# Reshaping a minibinder for a bacterial nucleotidyltransferase domain

The surface this minibinder covers is a patchwork of helices, loops and a little strand, where exposed hydrophobic side chains lie beside charged ones. It belongs to a bacterial nucleotidyltransferase domain-containing protein, and the 88-residue binder meets it with two helices. All structures and outcomes here are computed, and none has been measured.

Target sequence: MLDKWARLDRVLQVLRLDLNVRAIAIVGSHARGEARPDSDVDLVILCIEPQALLQAREWIFVAGETSHISREEYGQLVSLRAHYESGFEVEFGIASVSWAGLPVDPGSASVARNGMKVIYDPDDILHSMLESIERK

Starting binder: MPDPDKYSEKELRSKLIVYFYDQMADLLVKYKVTPEQKEEIREFQQALSKINRELAGAPIEEYLRRYAELLARFEAFAERVKEEAAAQ

Computed backbone of the complex, before any changes:
């Protein structure tokens, strides 16, 4: 059985090839280096059209079968929390590119300040946001 | 304290990136694009990303020149998409 990071890497590979996906970051305890082995993985995924990713959920199953997927809304970001049968949880925070736009929205800034590790950022959107926050 | 009423160069660049992706999203949502048209949108997305990477530290004037040229080509393409949709 693959470990959770190997399974998650499969999802990240699929997302990086999707033209709709413009940026990916790890946030939360894993980004801070404070995660326990059983900690959830939290992601921010920025899209041209978030609804396309929210409606077509097969990309979630690339990491394995799920027992449950729940949806929560946090302003500009919609979270899909996947409970995988293998026992790990991933929170996929999905938003449009505007989530990271300058000037930085207070909610986006709060997420970034609590820890953000940029995985994929070909348009320099997340790095520009992080630079803006650090100067303040 | 004076109110800065203008965007910094980084803020302007951010707004332009958001605007272009919003225009691509509008086209994809509002029209039934063909697979060939979707590949053309992918090419525009790749060209925009290339500009954004190559000019990340460049003066805003150079970015605006490259951006405006690409956006004009996208707008012409978008008009063709709309015309083809109306003819079908």
């Amino acid at each position: 059985m693959l470990d959770k990071w190997a399974r998650l890497d499969r999802v990240l590979q699929v997302l990086r090839l999707d033209l709709n996906v413009r940026a990916i970051a790890i946030v939360g305890s894993h980004a801070r280096g404070e995660a326990r082995p059983d900690s959830d993985v939290d992601l921010v995924i920025l899209c041209i059209e978030p609804q396309a990713l929210l409606q077509a959920r097969e990309w979630i199953f690339v990491a394995g079968e799920t027992s449950h997927i729940s949806r929560e809304e946090y302003g500009q970001l919609v979270s899909l929390r996947a409970h995988y049968e293998s026992g790990f949880e991933v929170e996929f925070g999905i938003a449009s590119v505007s989530w990271a736009g300058l000037p930085v929205d207070p909610g986006s800034a709060s997420v970034a300040r609590n820890g953000m590790k940029v995985i994929y950022d070909p348009d320099d959107i997340l790095h520009s946001m992080l630079e803006s926050i650090e100067r303040k | 304290m004076p109110d800065p009423d203008k965007y910094s160069e980084k803020e302007l660049r951010s707004k332009l990136i958001v605007y272009f992706y919003d225009q691509m999203a509008d086209l994809l949502v509002k029209y039934k694009v063909t697979p060939e048209q979707k590949e053309e949108i992918r090419e525009f997305q790749q060209a925009l990303s290339k500009i954004n990477r190559e000019l990340a530290g460049a003066p805003i004037e150079e970015y605006l020149r490259r951006y405006a040229e690409l956006l004009a080509r996208f707008e012409a393409f978008a008009e063709r998409v709309k015309e083809e949709a109306a003819a079908q």

The binder's first helix runs past the target's Leu102, Val97 and Ile48, while its second faces Leu19, Arg22 and Asp123. Every swap is in the binder, and each variant is built on, and compared with, the best design so far.

## Tyr21→Trp

The verdict on Tyr21→Trp is a predicted loss. Binder Tyr21, in the first helix, hydrogen-bonds to the target's Arg22 and Asp123 and rests against both, as well as Ile48 and Val97. With tryptophan, no reliable placement of the binder emerges. The double ring may be too bulky for this enclosed spot, so tyrosine stays.

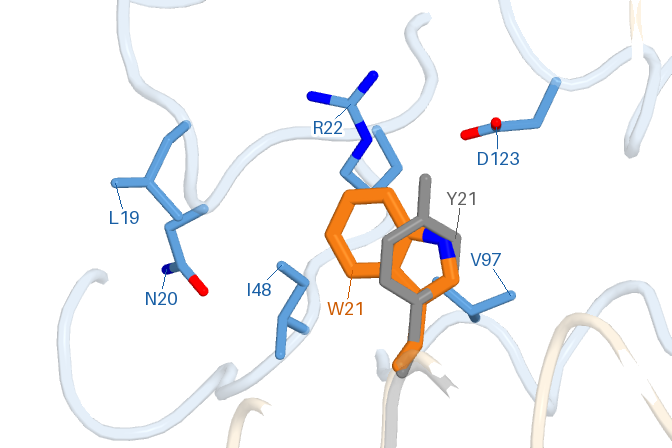
Tyr21→Trp laid onto the earlier pose near Arg22, Ile48, Val97 and Asp123, with the old side chain gray, the new one orange and target residues blue. Each close-up shows one of several predicted models, with close polar atoms joined by dashes; the text goes by what most predictions agree on, which may be fewer bonds.

## Ile17→Asn, Ala25→Phe and Gln45→Tyr

This form of the binder is predicted to grip about as tightly as the starting design. The original residues lie against the target's Ile125, Ile48 and Arg22, respectively. The variant's position on the target is uncertain, so the tie says little about how the new side chains fit. None is kept.

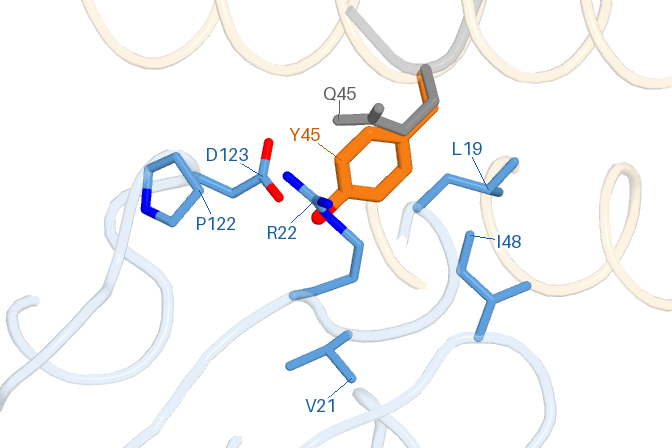
Gln45→Tyr laid onto the earlier pose near the target's Leu19, Arg22 and Ile48.

## Arg53→Leu

The Arg53→Leu change is expected to hurt binding. Binder Arg53, in the second helix, only grazes the target's Pro122, and the leucine variant has no dependable pose. So faint a contact does not explain the loss. Arginine remains.

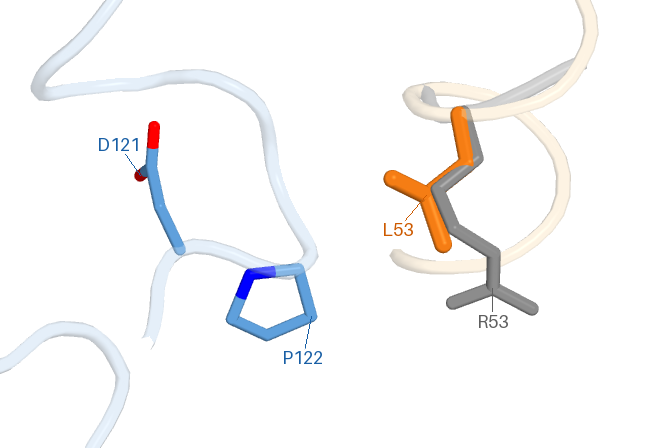
Arg53→Leu laid onto the earlier pose beside the target's Asp121 and Pro122.

## Val18→Tyr

Predicted affinity for Val18→Tyr goes down. Binder Val18 nestles against the target's Val97 and Ser98 from the first helix. The tyrosine variant cannot be placed with confidence, perhaps because a long aromatic side chain holds apart surfaces that a compact valine lets meet. The swap is dropped.

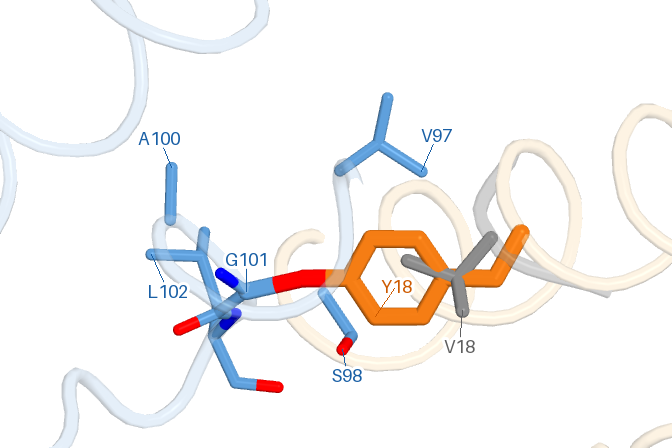
Val18→Tyr near the target's Val97, Ser98 and Leu102.

## Glu11→Gln, Val18→Tyr and Val29→Gln

In simulations of the complex, this variant is predicted to bind less favorably than the best design so far. Binder Glu11 and Val29 originally touch the target's Leu102 and Glu49, and the new pose is again unreliable. Tyr18 already costs something alone, so the glutamines cannot be judged beyond their failure to rescue it. All three are set aside.

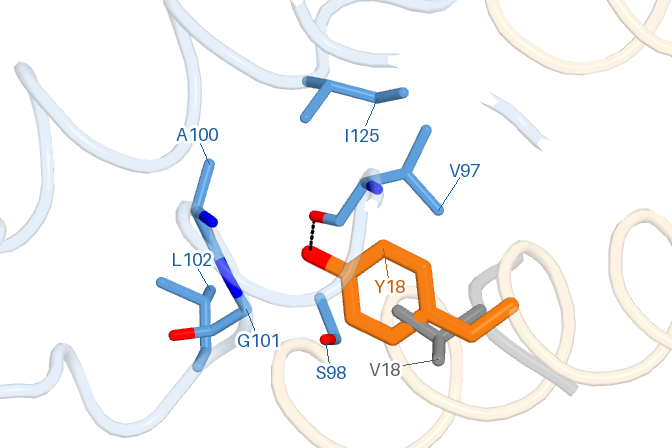
Val18→Tyr in the triple variant, near the target's Val97, Ser98, Leu102 and Ile125.

## Glu11→Lys, Lys15→Glu and Tyr21→His

This trio comes out as a predicted loss. It reverses two binder charges near the target's Leu102 and shrinks the ring that reaches Arg22 and Asp123. With no trustworthy pose and three simultaneous swaps, the cause stays open. The starting design still leads.

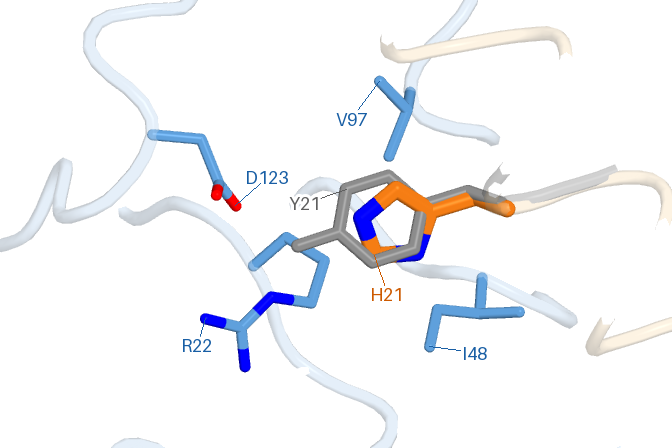
Tyr21→His laid onto the earlier pose among the target's Arg22, Ile48, Val97 and Asp123.

## Ala56→Lys

The Ala56→Lys form is predicted to grip the target far more tightly. From a loop after the binder's second helix, alanine hardly reaches the target's Asp124. Lysine lies against that aspartate and forms a salt bridge with it, so added reach and a complementary charge probably explain the gain.

Elsewhere, binder Ala25 picks up the target's Glu49, and binder Ser49 loses its hydrogen bond to Arg22. Lys56 is carried forward.

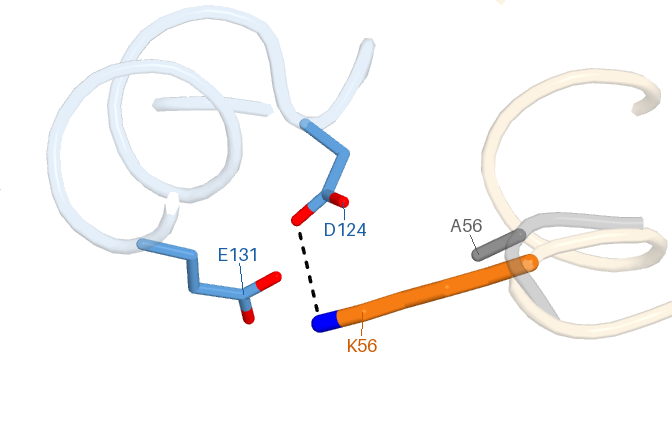
Ala56→Lys with the target's Asp124 and Glu131.

## Asn52→Arg

The Asn52→Arg change is expected to hurt binding badly. Binder Asn52, in the second helix, hydrogen-bonds to the target's Asp123. Arginine still touches that residue, but bonds to its backbone and makes no salt bridge, while binder Lys56 stops lying against Asp124. A long, charged side chain may fit poorly here, even with acidic partners nearby. Asparagine stays.

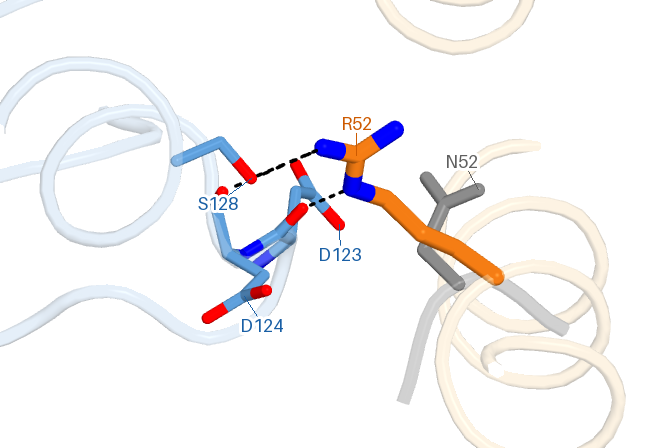
Asn52→Arg beside the target's Asp123, Asp124 and Ser128.

## Met24→Gln

Predicted affinity for Met24→Gln goes up. Both side chains lean from the first helix onto the target's Ile48, so the visible differences lie elsewhere. Binder Arg42 gains a hydrogen bond to the target's Leu17 backbone, and binder Gln45 gains bonds to the Leu19 backbone and to Arg22.

Glutamine may let the second helix settle more favorably, outweighing the lost packing of binder Ala25 on Glu49 and Lys56 on Asp124. Gln24 joins the best design so far.

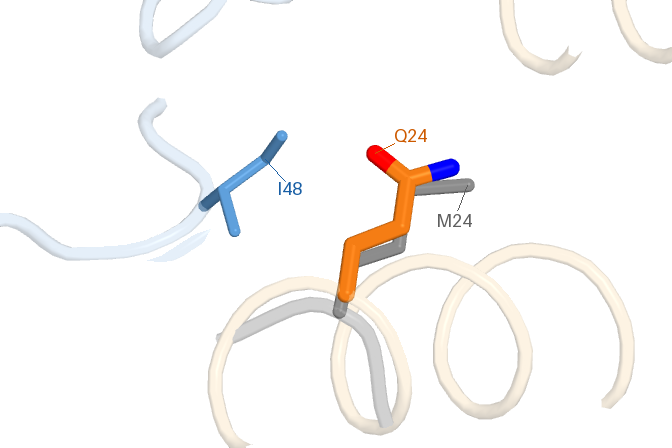
Met24→Gln against the target's Ile48.

## Ser14→Arg

In the modelled complex, Ser14→Arg is expected to bind far less favorably than the best design so far. Binder Ser14, in the first helix, tucks against the target's Leu102 and hydrogen-bonds to its backbone. With arginine the binder adopts a different pose, where the new side chain touches the target's Glu58 and Phe61 and forms a salt bridge with Glu65. The original site probably lacks room for it, and serine is retained.

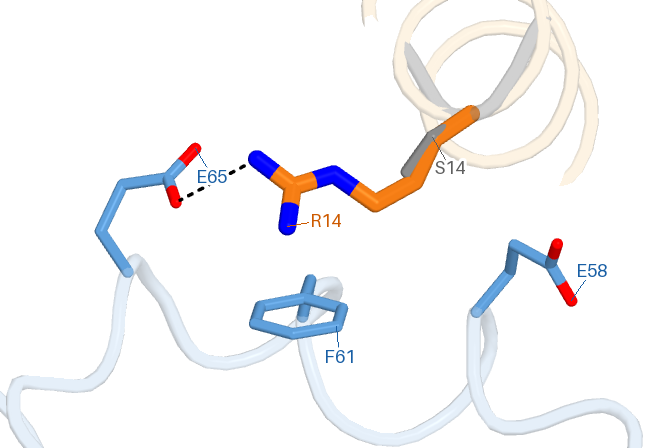
Ser14→Arg with the old binder laid onto the new pose, near the target's Glu58, Phe61 and Glu65.

## Gln24→Phe

For Gln24→Phe, the computed verdict is a loss. Phenylalanine still meets the target's Ile48, a seemingly natural hydrophobic match. But the three hydrogen bonds from binder Arg42 and Gln45 that arrived with Gln24 disappear, and added packing on the target's Leu19 and Asp124 apparently cannot compensate. This supports the idea that position 24 influences how the second helix sits. Glutamine remains.

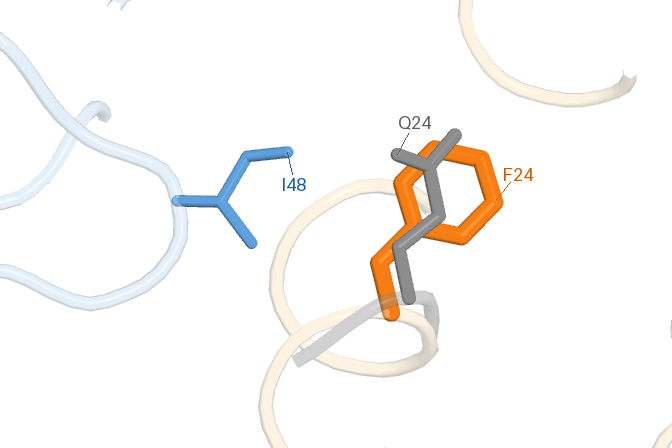
Gln24→Phe against the target's Ile48.

## Lys15→Gln, Val29→Ser and Glu83→Ala

This form of the binder is predicted to grip more tightly. Gln15 preserves the hydrogen bond that lysine by now makes to the target's Leu102 backbone, so that bond needs no charge. Ser29 only brushes the target's Glu49, which valine rested on, and position 83, in the third helix, has no lasting target contact either way.

Binder Tyr7 also gains contact with the target's Pro103, which may contribute. No single swap can take the credit, and all three are carried forward.

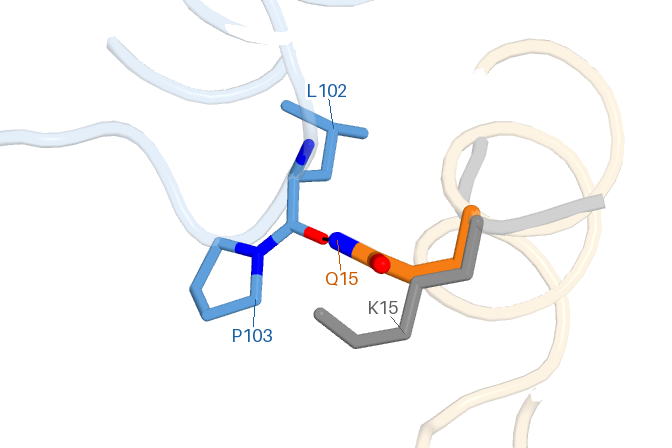
Lys15→Gln beside the target's Leu102 and Pro103.

## Ala25→Val, Gln45→Tyr and Asn52→Leu

Together, these changes are expected to hurt binding severely. Val25 keeps alanine's contact with the target's Ile48. Tyr45 lies against Leu19 and Ile48 but gives up glutamine's hydrogen bonds to Leu19 and Arg22, while Leu52 touches Asp123 without asparagine's bond. Binder Tyr21 also loses its hold on Arg22.

Stripping polar partners from the target's charged residues is a plausible cause. Still, Tyr45 also appeared in an earlier tie, albeit with an uncertain pose, and cannot be blamed alone. None is kept.

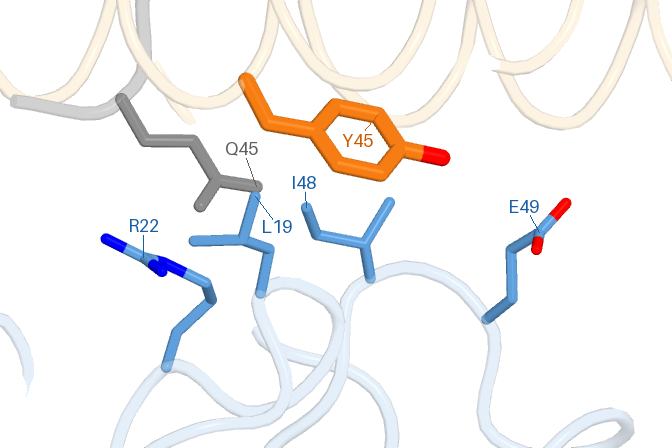
Gln45→Tyr among the target's Leu19, Arg22, Ile48 and Glu49.

## Asn52→Gln

Predicted affinity for Asn52→Gln stays about the same. The slightly longer amide rests against the target's Asp123 without asparagine's hydrogen bond, so that bond looks dispensable. Given the arginine and leucine variants, a modest, neutral, polar side chain may be what suits this position. Asn52 stays.

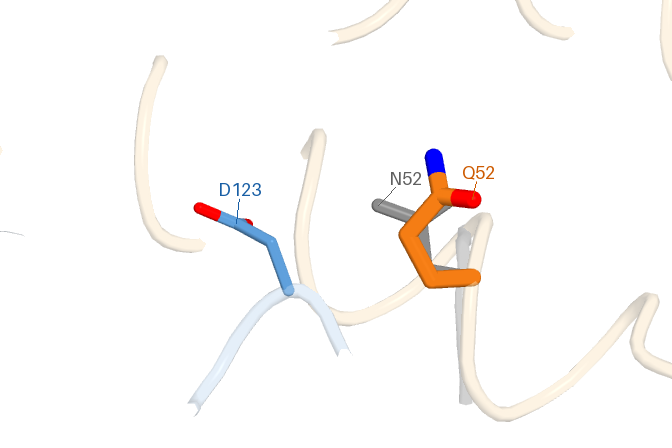
Asn52→Gln beside the target's Asp123.

## Glu11→Asp, Gln15→Met and Gln24→His

In simulations, this variant is predicted to bind far less favorably than the best design so far, and its pose shifts. Asp11 gains a salt bridge with the target's Arg135 but loses glutamate's contact with Pro103. Met15 touches Leu102 without bonding to its backbone, and His24 scarcely reaches Ile48.

Binder Ser14 lets go of Leu102, and binder Tyr7 of Pro103. Loosening the hold on this target loop probably outweighs new contacts with Ile125, Glu131 and Arg135, though the swaps cannot be separated. All are discarded.

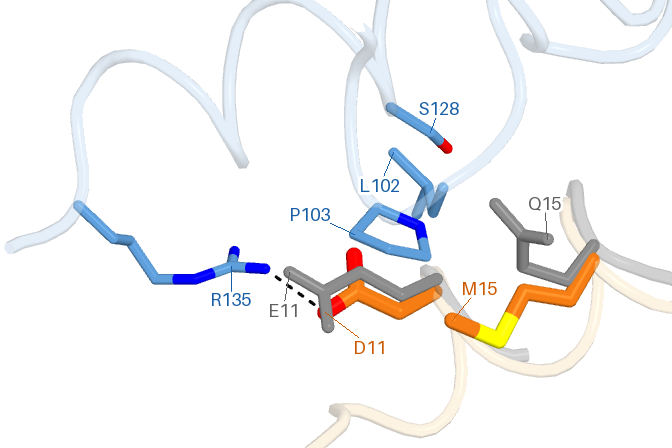
Glu11→Asp and Gln15→Met with the old binder laid onto the new pose, near the target's Leu102, Pro103 and Arg135.

## Tyr21→Phe, Leu28→Phe and Leu48→Phe

The predicted verdict on these three is neutral. Phe21 keeps tyrosine's packing but lacks the hydroxyl that bonds to the target's Arg22 and Asp123. Phe28 settles onto the target's Leu19, Asn20 and Ile48, where leucine made only glancing contact, and binder Phe48 remains marginal at Asp123. Binder Arg42 loses its bond to Leu17. Extra packing may offset the missing hydrogen bonds, but the swaps are not adopted.

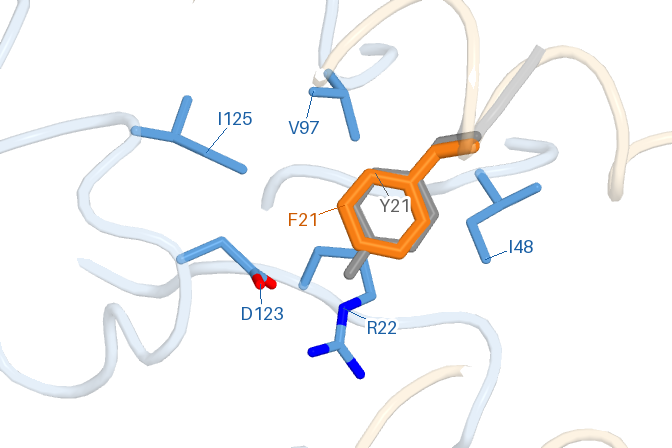
Tyr21→Phe among the target's Arg22, Ile48, Val97, Asp123 and Ile125.

## Tyr21→Lys

The Tyr21→Lys form is predicted to grip about as tightly as the best design so far. Lysine gives up the target's Arg22 and Asp123, but still lies against Ile48 and Val97 and finds a hydrogen bond to Ser96. Binder Asn52 loses its bond to Asp123.

An aromatic ring therefore seems optional here. Covering Ile48 and Val97 without tryptophan's bulk may matter more, although tryptophan and histidine were tried on the starting design and compare only loosely. Tyrosine is retained.

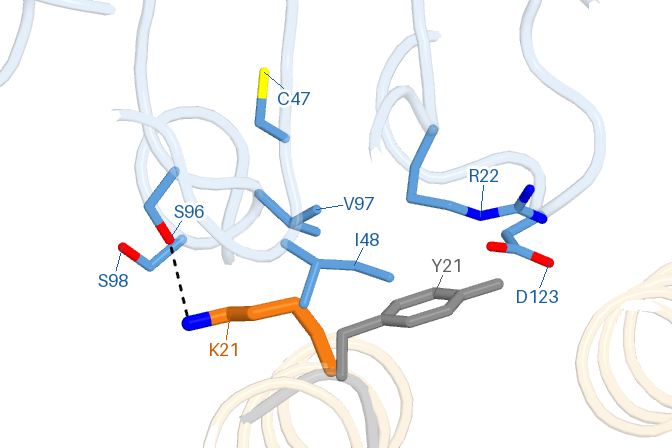
Tyr21→Lys among the target's Arg22, Ile48, Ser96, Val97 and Asp123.

## The final design

The overall best carries Lys15→Gln, Met24→Gln, Val29→Ser, Ala56→Lys and Glu83→Ala. It is predicted to bind far better than the start, with a confidently modelled interface.

Final binder: MPDPDKYSEKELRSQLIVYFYDQQADLLSKYKVTPEQKEEIREFQQALSKINRELKGAPIEEYLRRYAELLARFEAFAERVKAEAAAQ

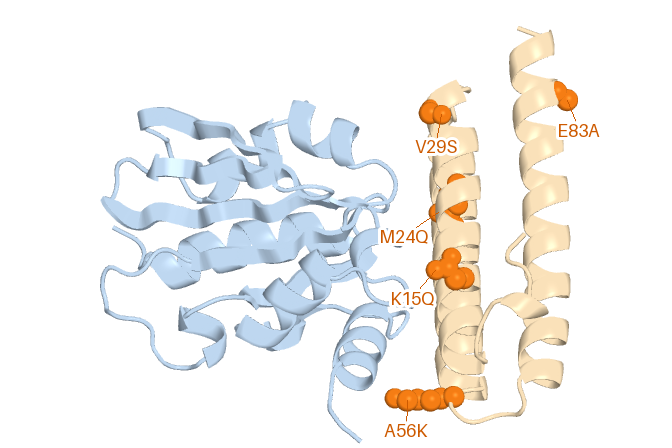
The final complex, with the target pale blue, the binder pale orange and side chains that differ from the start as orange spheres.

## What this target wants from a binder

Along the first helix, the predictions favor a close fit. Small, polar Ser14 and neighboring Gln15 bond to the target's Leu102 backbone, Tyr7 and Glu11 cover Pro103, and compact Val18 meets Val97 and Ser98. Binder position 21 spans the target's Ile48 and Val97, with tyrosine adding hydrogen bonds and lysine doing about as well. At binder position 24, glutamine is preferred to methionine or phenylalanine.

Along the second helix and the following loop, they favor polar partners. Binder Arg42 and Gln45 bond to the target's Leu17 and Leu19 backbone, and Gln45 also bonds to Arg22. Binder Ser49 and a neutral amide at 52 meet Asp123. Lysine at binder position 56, paired with Asp124, gives the largest predicted gain.

The predictions argue against arginine at binder positions 14 and 52, tyrosine at 18, tryptophan at 21 and leucine at 53. They also discourage trading several hydrogen bonds for hydrophobic contact, or gaining a salt bridge at the cost of the hold on the target's Leu102 loop.